# Changes to a minibinder against a gene transfer agent family protein

The target is a gene transfer agent family protein from Alphaproteobacteria.

Target sequence: MSTTHREFFGDAERDFRLTPKLIGELERLTDAGIGALCKRLFAGDFSHKDICETVRLGLIGGGEDPQSAANLVAVYASDAPLARVYPTAVSILEAAWFGVDEETEEAAE

Starting binder: SKEELEERIRAIFAAYRRTHRREQKVQRKIYKLKIENGLDSEEDKEEYARLEEEFEELNEILEAQFQELMRLLAQR

Modelled complex:
Amino acid sequence: MSTTHREFFGDAERDFRLTPKLIGELERLTDAGIGALCKRLFAGDFSHKDICETVRLGLIGGGEDPQSAANLVAVYASDAPLARVYPTAVSILEAAWFGVDEETEEAAE
Amino acid sequence: SKEELEERIRAIFAAYRRTHRREQKVQRKIYKLKIENGLDSEEDKEEYARLEEEFEELNEILEAQFQELMRLLAQR
Repeated sequence: MSTTHREFFGDAERDFRLTPKLIGELERLTDAGIGALCKRLFAGDFSHKDICETVRLGLIGGGEDPQSAANLVAVYASDAPLARVYPTAVSILEAAWFGVDEETEEAAE
Repeated sequence: SKEELEERIRAIFAAYRRTHRREQKVQRKIYKLKIENGLDSEEDKEEYARLEEEFEELNEILEAQFQELMRLLAQR
């Protein structure tokens, strides 16, 4: 069981993970507890910032250095159609909430 | 009814996420052909063209599914 979500993002396979520290950062940046953020994200009440910060911090937790994560978000998320980025943010939060079976995630590739 | 609305939300959300995963698989194949193989053969170029077409079709479906999901969530 892991809390890492893995998907093809932009131009490569990338790992996304919200560590406990990064959840705290996400809460501060979105001005919401993680439960409230998840609730509004799944209710369709999310902000652009909710999406982009979830992805950015997920990338950092997945192993990207902070500048690289910011650049990836700038290129592939901030200016992208929300329809393409929203499911990535959902998957990141789901992995943090429920965990992911590493064998199941590998097979889903 | 409320039960019908919730079922429709659940169904469209699942379909939307499946479309997104399919789009990712297509993007991965495109990346492999373009970057790793270099599009050297006519066979690779034909496959690249097929994959680009599939990507655009999936993107249209994804946009429509996202719009329907947002519409249904607004009715909750």

Every structure and every shift in binding described here is a computed prediction, unchecked by experiment.

## Trial 1: phenylalanine in place of His20, glutamate in place of Gln65

Predicted binding is essentially unchanged, so the starting binder remains the working design. On the binder's first helix, His20 rests against the target's Pro87. Phenylalanine keeps that contact and reaches target Glu7, but cannot hydrogen-bond to it. Position 65, on the second helix, has no steady contact either way.

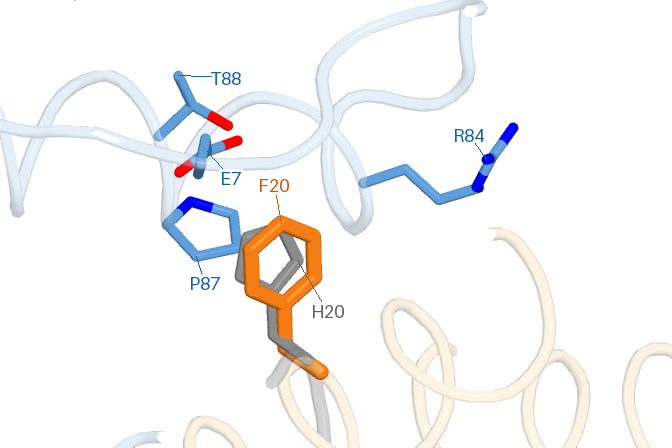
Phenylalanine in place of His20 near Glu7, Arg84, Pro87 and Thr88, with the old side chain gray, the new orange and target residues blue. The close-ups each come from a single predicted structure, whose polar contacts are dashed; the text follows the consensus of the predictions, so the two can differ.

## Trial 2: isoleucine in place of Glu23 and Leu73, arginine in place of Gln27, alanine in place of Leu62

The predicted effect is strongly negative. Leu62, on the second helix, lies against the target's Ala83 and Arg84; alanine only grazes Ala83, and binder Phe66 loses target Phe46. That thinner packing may outweigh Arg27's new hydrogen bond to the backbone of target Gly10. Ile73 still meets target Ala43, while Ile23 makes no steady contact.

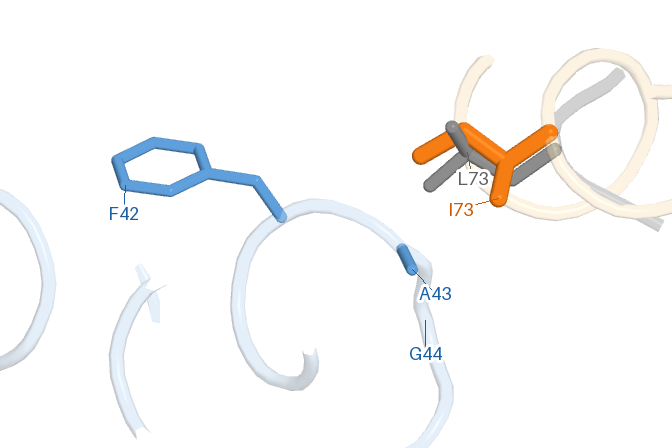
Isoleucine in place of Leu73, beside target Phe42, Ala43 and Gly44.

## Trial 3: asparagine in place of Gln24, histidine in place of Arg28

This variant ranks about level with the working design and is set aside. Both first-helix positions keep their polar partners, which may explain the tolerance. The shorter Asn24 still hydrogen-bonds to target Glu7. His28 stays against target Phe8 and exchanges arginine's salt bridge with target Glu13 for a hydrogen bond.

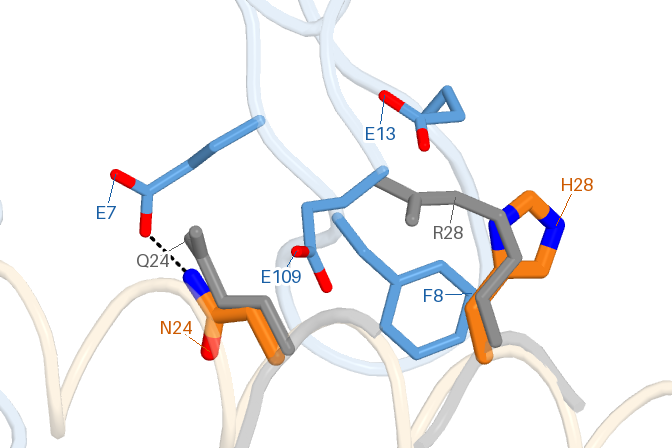
Asparagine in place of Gln24 and histidine in place of Arg28, with target Glu7, Phe8, Glu13 and Glu109.

## Trial 4: tyrosine in place of His20, histidine in place of Tyr31

Predicted binding is improved, and both changes enter the working design. Tyr20 keeps the contact with target Pro87 while lying against Glu7 and hydrogen-bonding to Glu7 and Thr88. Since phenylalanine brought no gain here, the hydroxyl is a plausible cause, though the accompanying change may contribute. Farther along the helix, His31 retains target Phe8 but loses Asp11.

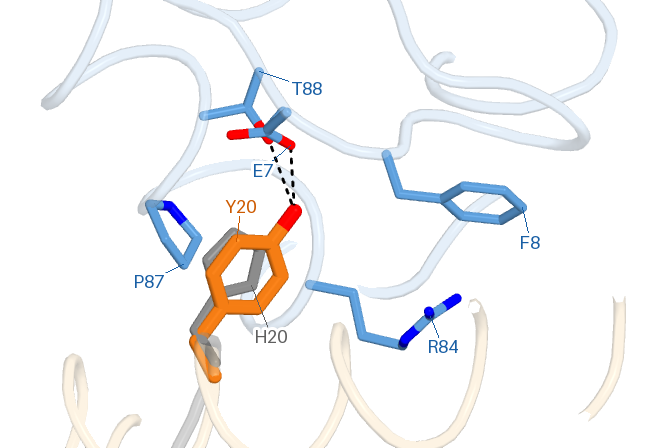
Tyrosine in place of His20, among target Glu7, Phe8, Arg84, Pro87 and Thr88.

## Trial 5: phenylalanine in place of Tyr20, glutamine in place of Phe66

The variant ranks far worse, and the model cannot place it reliably on the target. Position 20 gives up its hydroxyl. On the second helix, a polar amide replaces a ring that nestled among target Phe46, Leu82, Ala83 and Tyr86. Either loss could matter.

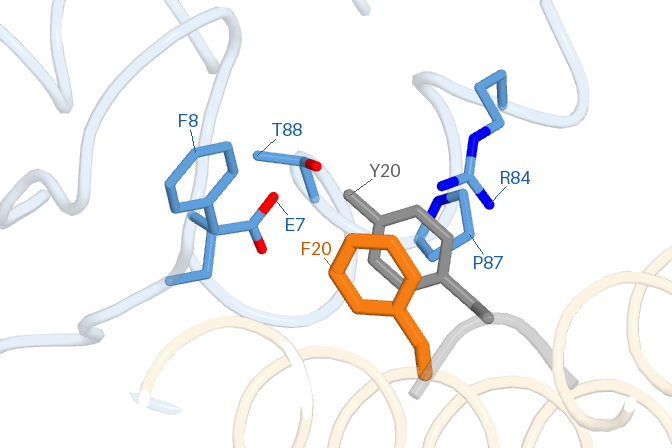
Phenylalanine in place of Tyr20, with target Glu7, Phe8, Arg84, Pro87 and Thr88.

## Trial 6: glutamate in place of Ala11, glutamine in place of Tyr20, leucine in place of Gln27, lysine in place of Leu73

This is expected to be a much weaker binder. Gln20 touches target Pro87 but loses tyrosine's hydrogen bonds, and Leu27 keeps target Phe8 but drops a bond to Arg84. Lys73 gains hydrogen bonds to target Tyr86 and the Phe42 backbone, yet binder Phe13 leaves target Phe42 and Val90. The new bonds apparently cannot repay these losses. Position 11 stays out of steady contact.

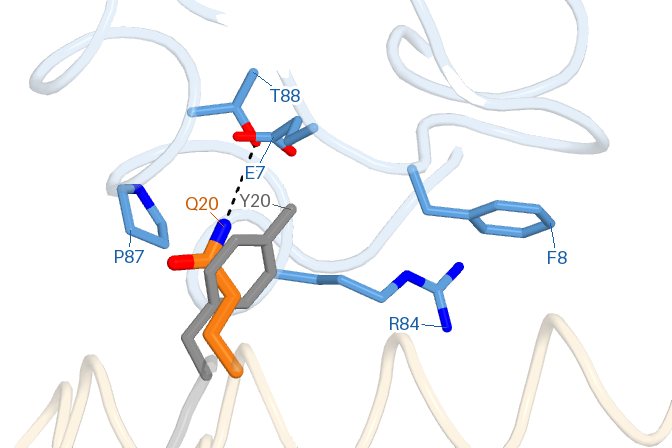
Glutamine in place of Tyr20, near target Glu7, Phe8, Arg84, Pro87 and Thr88.

## Trial 7: phenylalanine in place of Leu62, lysine in place of Leu73

Predicted binding is sharply reduced, with no dependable bound structure. The two leucines had rested on target Arg84 and Ala43, respectively. A rigid ring may crowd the first site, and a charge may suit the second poorly, but neither idea can be checked against contacts.

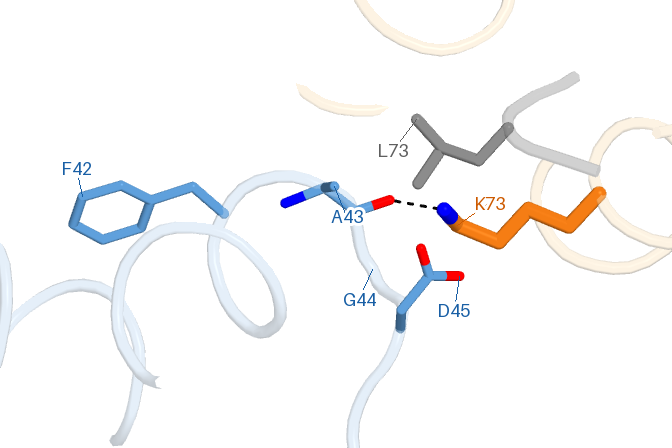
Lysine in place of Leu73, beside target Phe42, Ala43, Gly44 and Asp45.

## Trial 8: asparagine in place of Arg17, tyrosine in place of Arg28

A large negative effect is predicted. On the first helix, Arg17 hydrogen-bonds to target Ser91 and pairs with Glu94; asparagine, probably too short, holds neither. Tyr28 touches target Glu13 but loses the salt bridge and the contact with Phe8. Binder Phe13 also parts from target Val90.

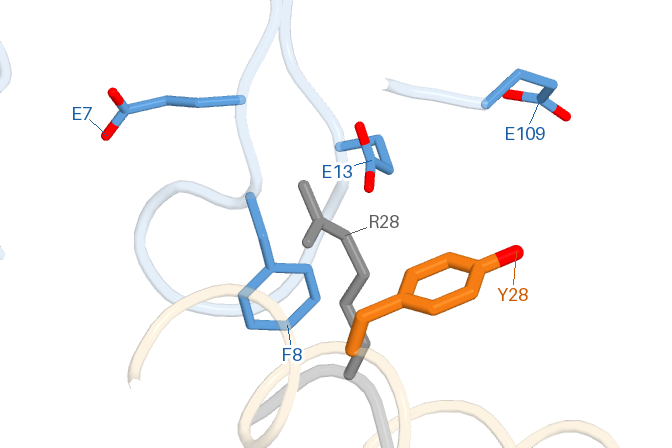
Tyrosine in place of Arg28, with target Glu7, Phe8, Glu13 and Glu109.

## Trial 9: methionine in place of Arg17, leucine in place of Glu23, asparagine in place of Gln24, aspartate in place of Asn59

The variant ranks better and becomes the working design, with all four changes. Met17 trades polar bonds for nonpolar contact with target Pro87 and Val90. Leu23 abandons a salt bridge to target Arg84, but Asp59 forms one from the second helix, where asparagine only brushed it. Asn24 keeps a hydrogen bond to the backbone of target Phe8 and now leans on that residue instead of Glu7. The credit cannot be divided among them.

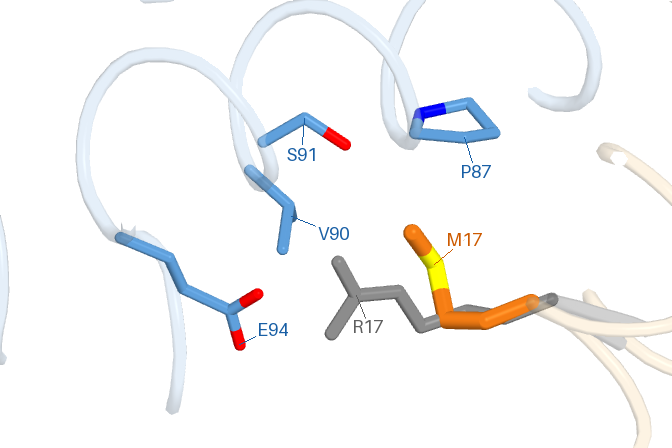
Methionine in place of Arg17, facing target Pro87, Val90, Ser91 and Glu94.

## Trial 10: methionine in place of Leu62 and Phe66

Predicted binding is greatly reduced. Met62 slips off target Arg84, and Met66 keeps only Tyr86 of the ring's four target partners. Binder Met70 loses target Phe46 and Tyr86 as well. Hydrophobicity alone seems insufficient here: flexible chains do not reproduce the fit of a branched residue and a flat ring.

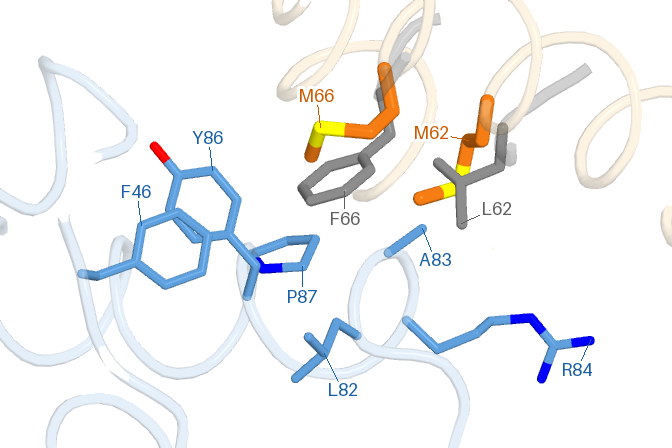
Methionine in place of Leu62 and Phe66, with target Phe46, Leu82, Ala83, Arg84, Tyr86 and Pro87.

## Trial 11: phenylalanine in place of Tyr20, tyrosine in place of Leu23, leucine in place of Glu63, valine in place of Phe66

A far weaker binder is expected. Phe20 preserves the packing but not the hydrogen bonds to target Glu7 and Thr88. The small Val66 reaches only target Ala83, and binder Leu62 loses target Arg84. Tyr23's new hydrogen bond to that arginine appears insufficient compensation, and position 63 remains marginal.

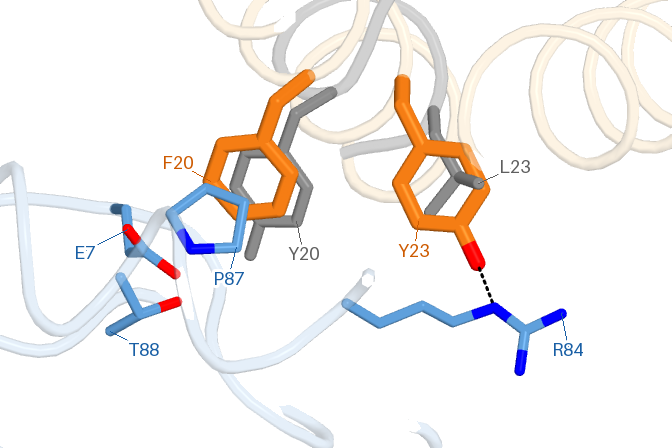
Phenylalanine in place of Tyr20 and tyrosine in place of Leu23, with target Glu7, Arg84, Pro87 and Thr88.

## Trial 12: glutamate in place of Arg28, phenylalanine in place of Glu63 and Leu73, valine in place of Phe66

The predicted effect is negative. Glu28 sets a like charge beside target Glu13, and Val66 again touches only target Ala83. The new rings may soften the loss: Phe63 covers target Pro81, Ala83 and Arg84, while Phe73 adds target Gly44 to its Ala43 contact.

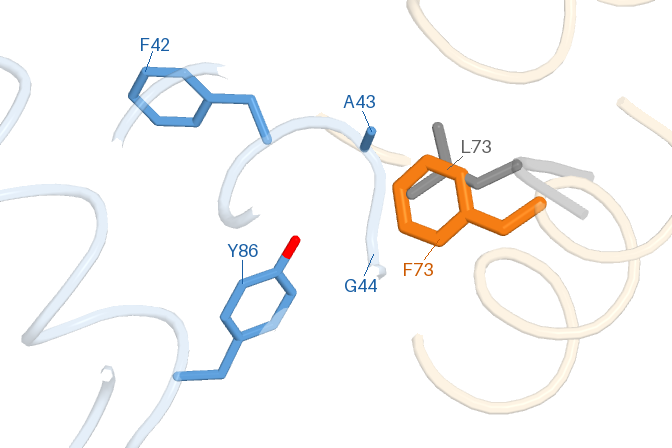
Phenylalanine in place of Leu73, near target Phe42, Ala43, Gly44 and Tyr86.

## Trial 13: glycine in place of Arg28 and Arg76, aspartate in place of Leu62, phenylalanine in place of Leu73

This combination ranks much worse. Gly28 has no side chain to pair with target Glu13 or cover Phe8, and Asp62 scarcely reaches target Arg84 despite its opposite charge. These losses probably outweigh Phe73's wider contact with target Phe42, Ala43 and Gly44. The terminal Arg76 had only brushed the target.

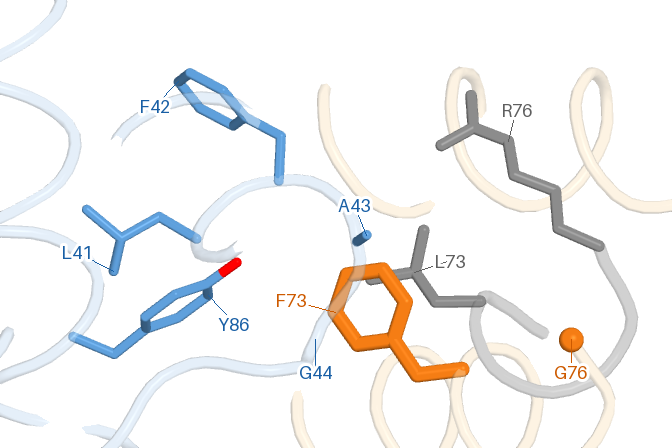
Phenylalanine in place of Leu73 and glycine in place of Arg76, with target Leu41, Phe42, Ala43, Gly44 and Tyr86.

## Trial 14: phenylalanine in place of Tyr16, lysine in place of Leu23, methionine in place of Leu62, alanine in place of Leu73

Predicted binding is markedly reduced. On the first helix, Phe16 still lies against target Tyr86 and Pro87 but lacks tyrosine's hydrogen bond to the Ala83 backbone. Lys23 brings positive charge near target Arg84, which Met62 no longer holds. Ala73 shifts from target Ala43 to Gly44, and binder Asn24 loses target Phe8. Several small defects may be adding up.

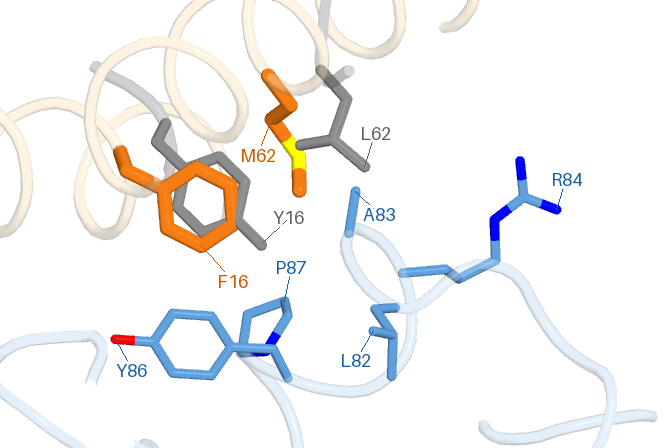
Phenylalanine in place of Tyr16 and methionine in place of Leu62, with target Leu82, Ala83, Arg84, Tyr86 and Pro87.

## Trial 15: tyrosine in place of Phe13, Leu23 and Arg76, valine in place of Phe66

The predicted effect is heavily negative, and the variant's position on the target is uncertain. Tyr13 adds a hydroxyl where phenylalanine met the nonpolar target residues Phe42 and Val90, and Val66 removes a well-packed ring. These are likelier causes than positions 23 and 76, which had little or no contact.

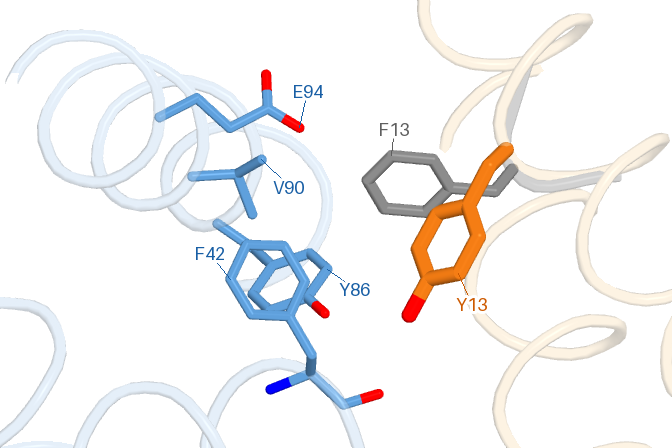
Tyrosine in place of Phe13, laid onto the working design's pose, with target Phe42, Tyr86, Val90 and Glu94.

## Trial 16: arginine in place of Met17, lysine in place of Arg28

Predicted binding is about unchanged, and the working design stands. Arg17 gives up target Pro87 and Val90 and recovers its bonds to Ser91 and Glu94, suggesting that either long side chain can serve. Lys28 preserves both the contact with target Phe8 and the salt bridge to Glu13.

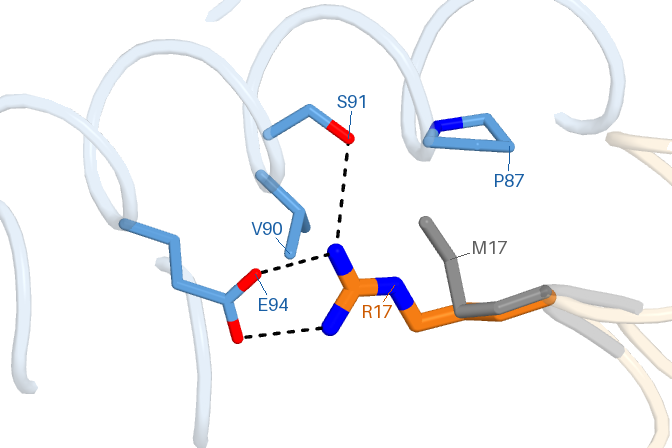
Arginine in place of Met17, facing target Pro87, Val90, Ser91 and Glu94.

## Trial 17: tyrosine in place of Phe13, histidine in place of Asn24 and Arg76, lysine in place of Arg28

The variant is expected to be a considerably weaker binder. Tyr13 gains a hydrogen bond to target Glu94 but loses Phe42, and binder Met17 loses target Val90. His24 and Lys28 keep their predecessors' main interactions, and His76 forfeits only a glancing contact. Suspicion therefore falls on Tyr13, although it is never tested alone.

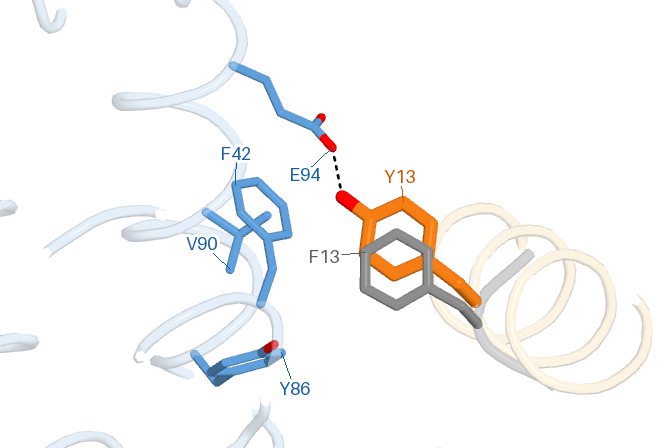
Tyrosine in place of Phe13, with target Phe42, Tyr86, Val90 and Glu94.

## What the target asks of a binder

The best design comes from trial 9 and ranks better than the start, with a confidently predicted interface. It carries Met17, Tyr20, Leu23, Asn24, His31 and Asp59.

Final binder: SKEELEERIRAIFAAYMRTYRRLNKVQRKIHKLKIENGLDSEEDKEEYARLEEEFEELDEILEAQFQELMRLLAQR

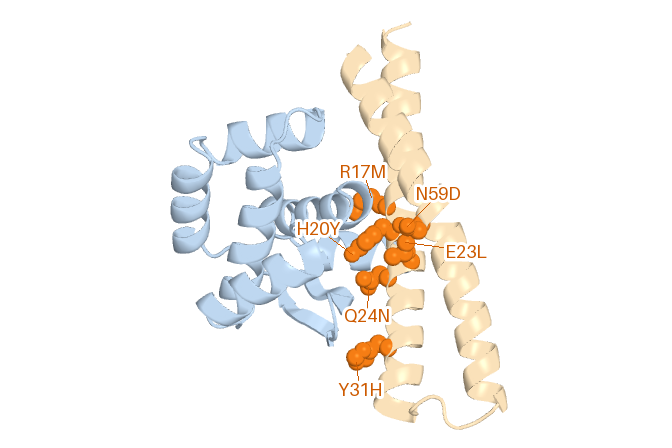
The final complex, with the target pale blue, the binder pale orange and side chains that differ from the start as orange spheres.

On the binder's first helix, the predictions favor phenylalanine at 13 against target Phe42 and Val90, and tyrosines at 16 and 20, whose rings meet target Pro87 while their hydroxyls form hydrogen bonds. Position 17 suits a long side chain, methionine or arginine. Gln27 and His31 lie against target Phe8, and an amide at 24 bonds to its backbone. Position 28 accepts arginine, lysine or histidine facing target Glu13.

On the second helix, they favor aspartate at 59 and leucine at 62 against target Arg84, phenylalanine at 66 and Met70 against target Phe46 and Tyr86, and leucine at 73 on target Ala43.

The predictions argue against replacing Phe13, Leu62, Phe66 or Leu73, removing the tyrosine hydroxyls, or placing like charges beside target Glu13 and Arg84. Each warning rests on combined changes, but the pattern recurs: a new hydrogen bond seldom makes up for lost close packing.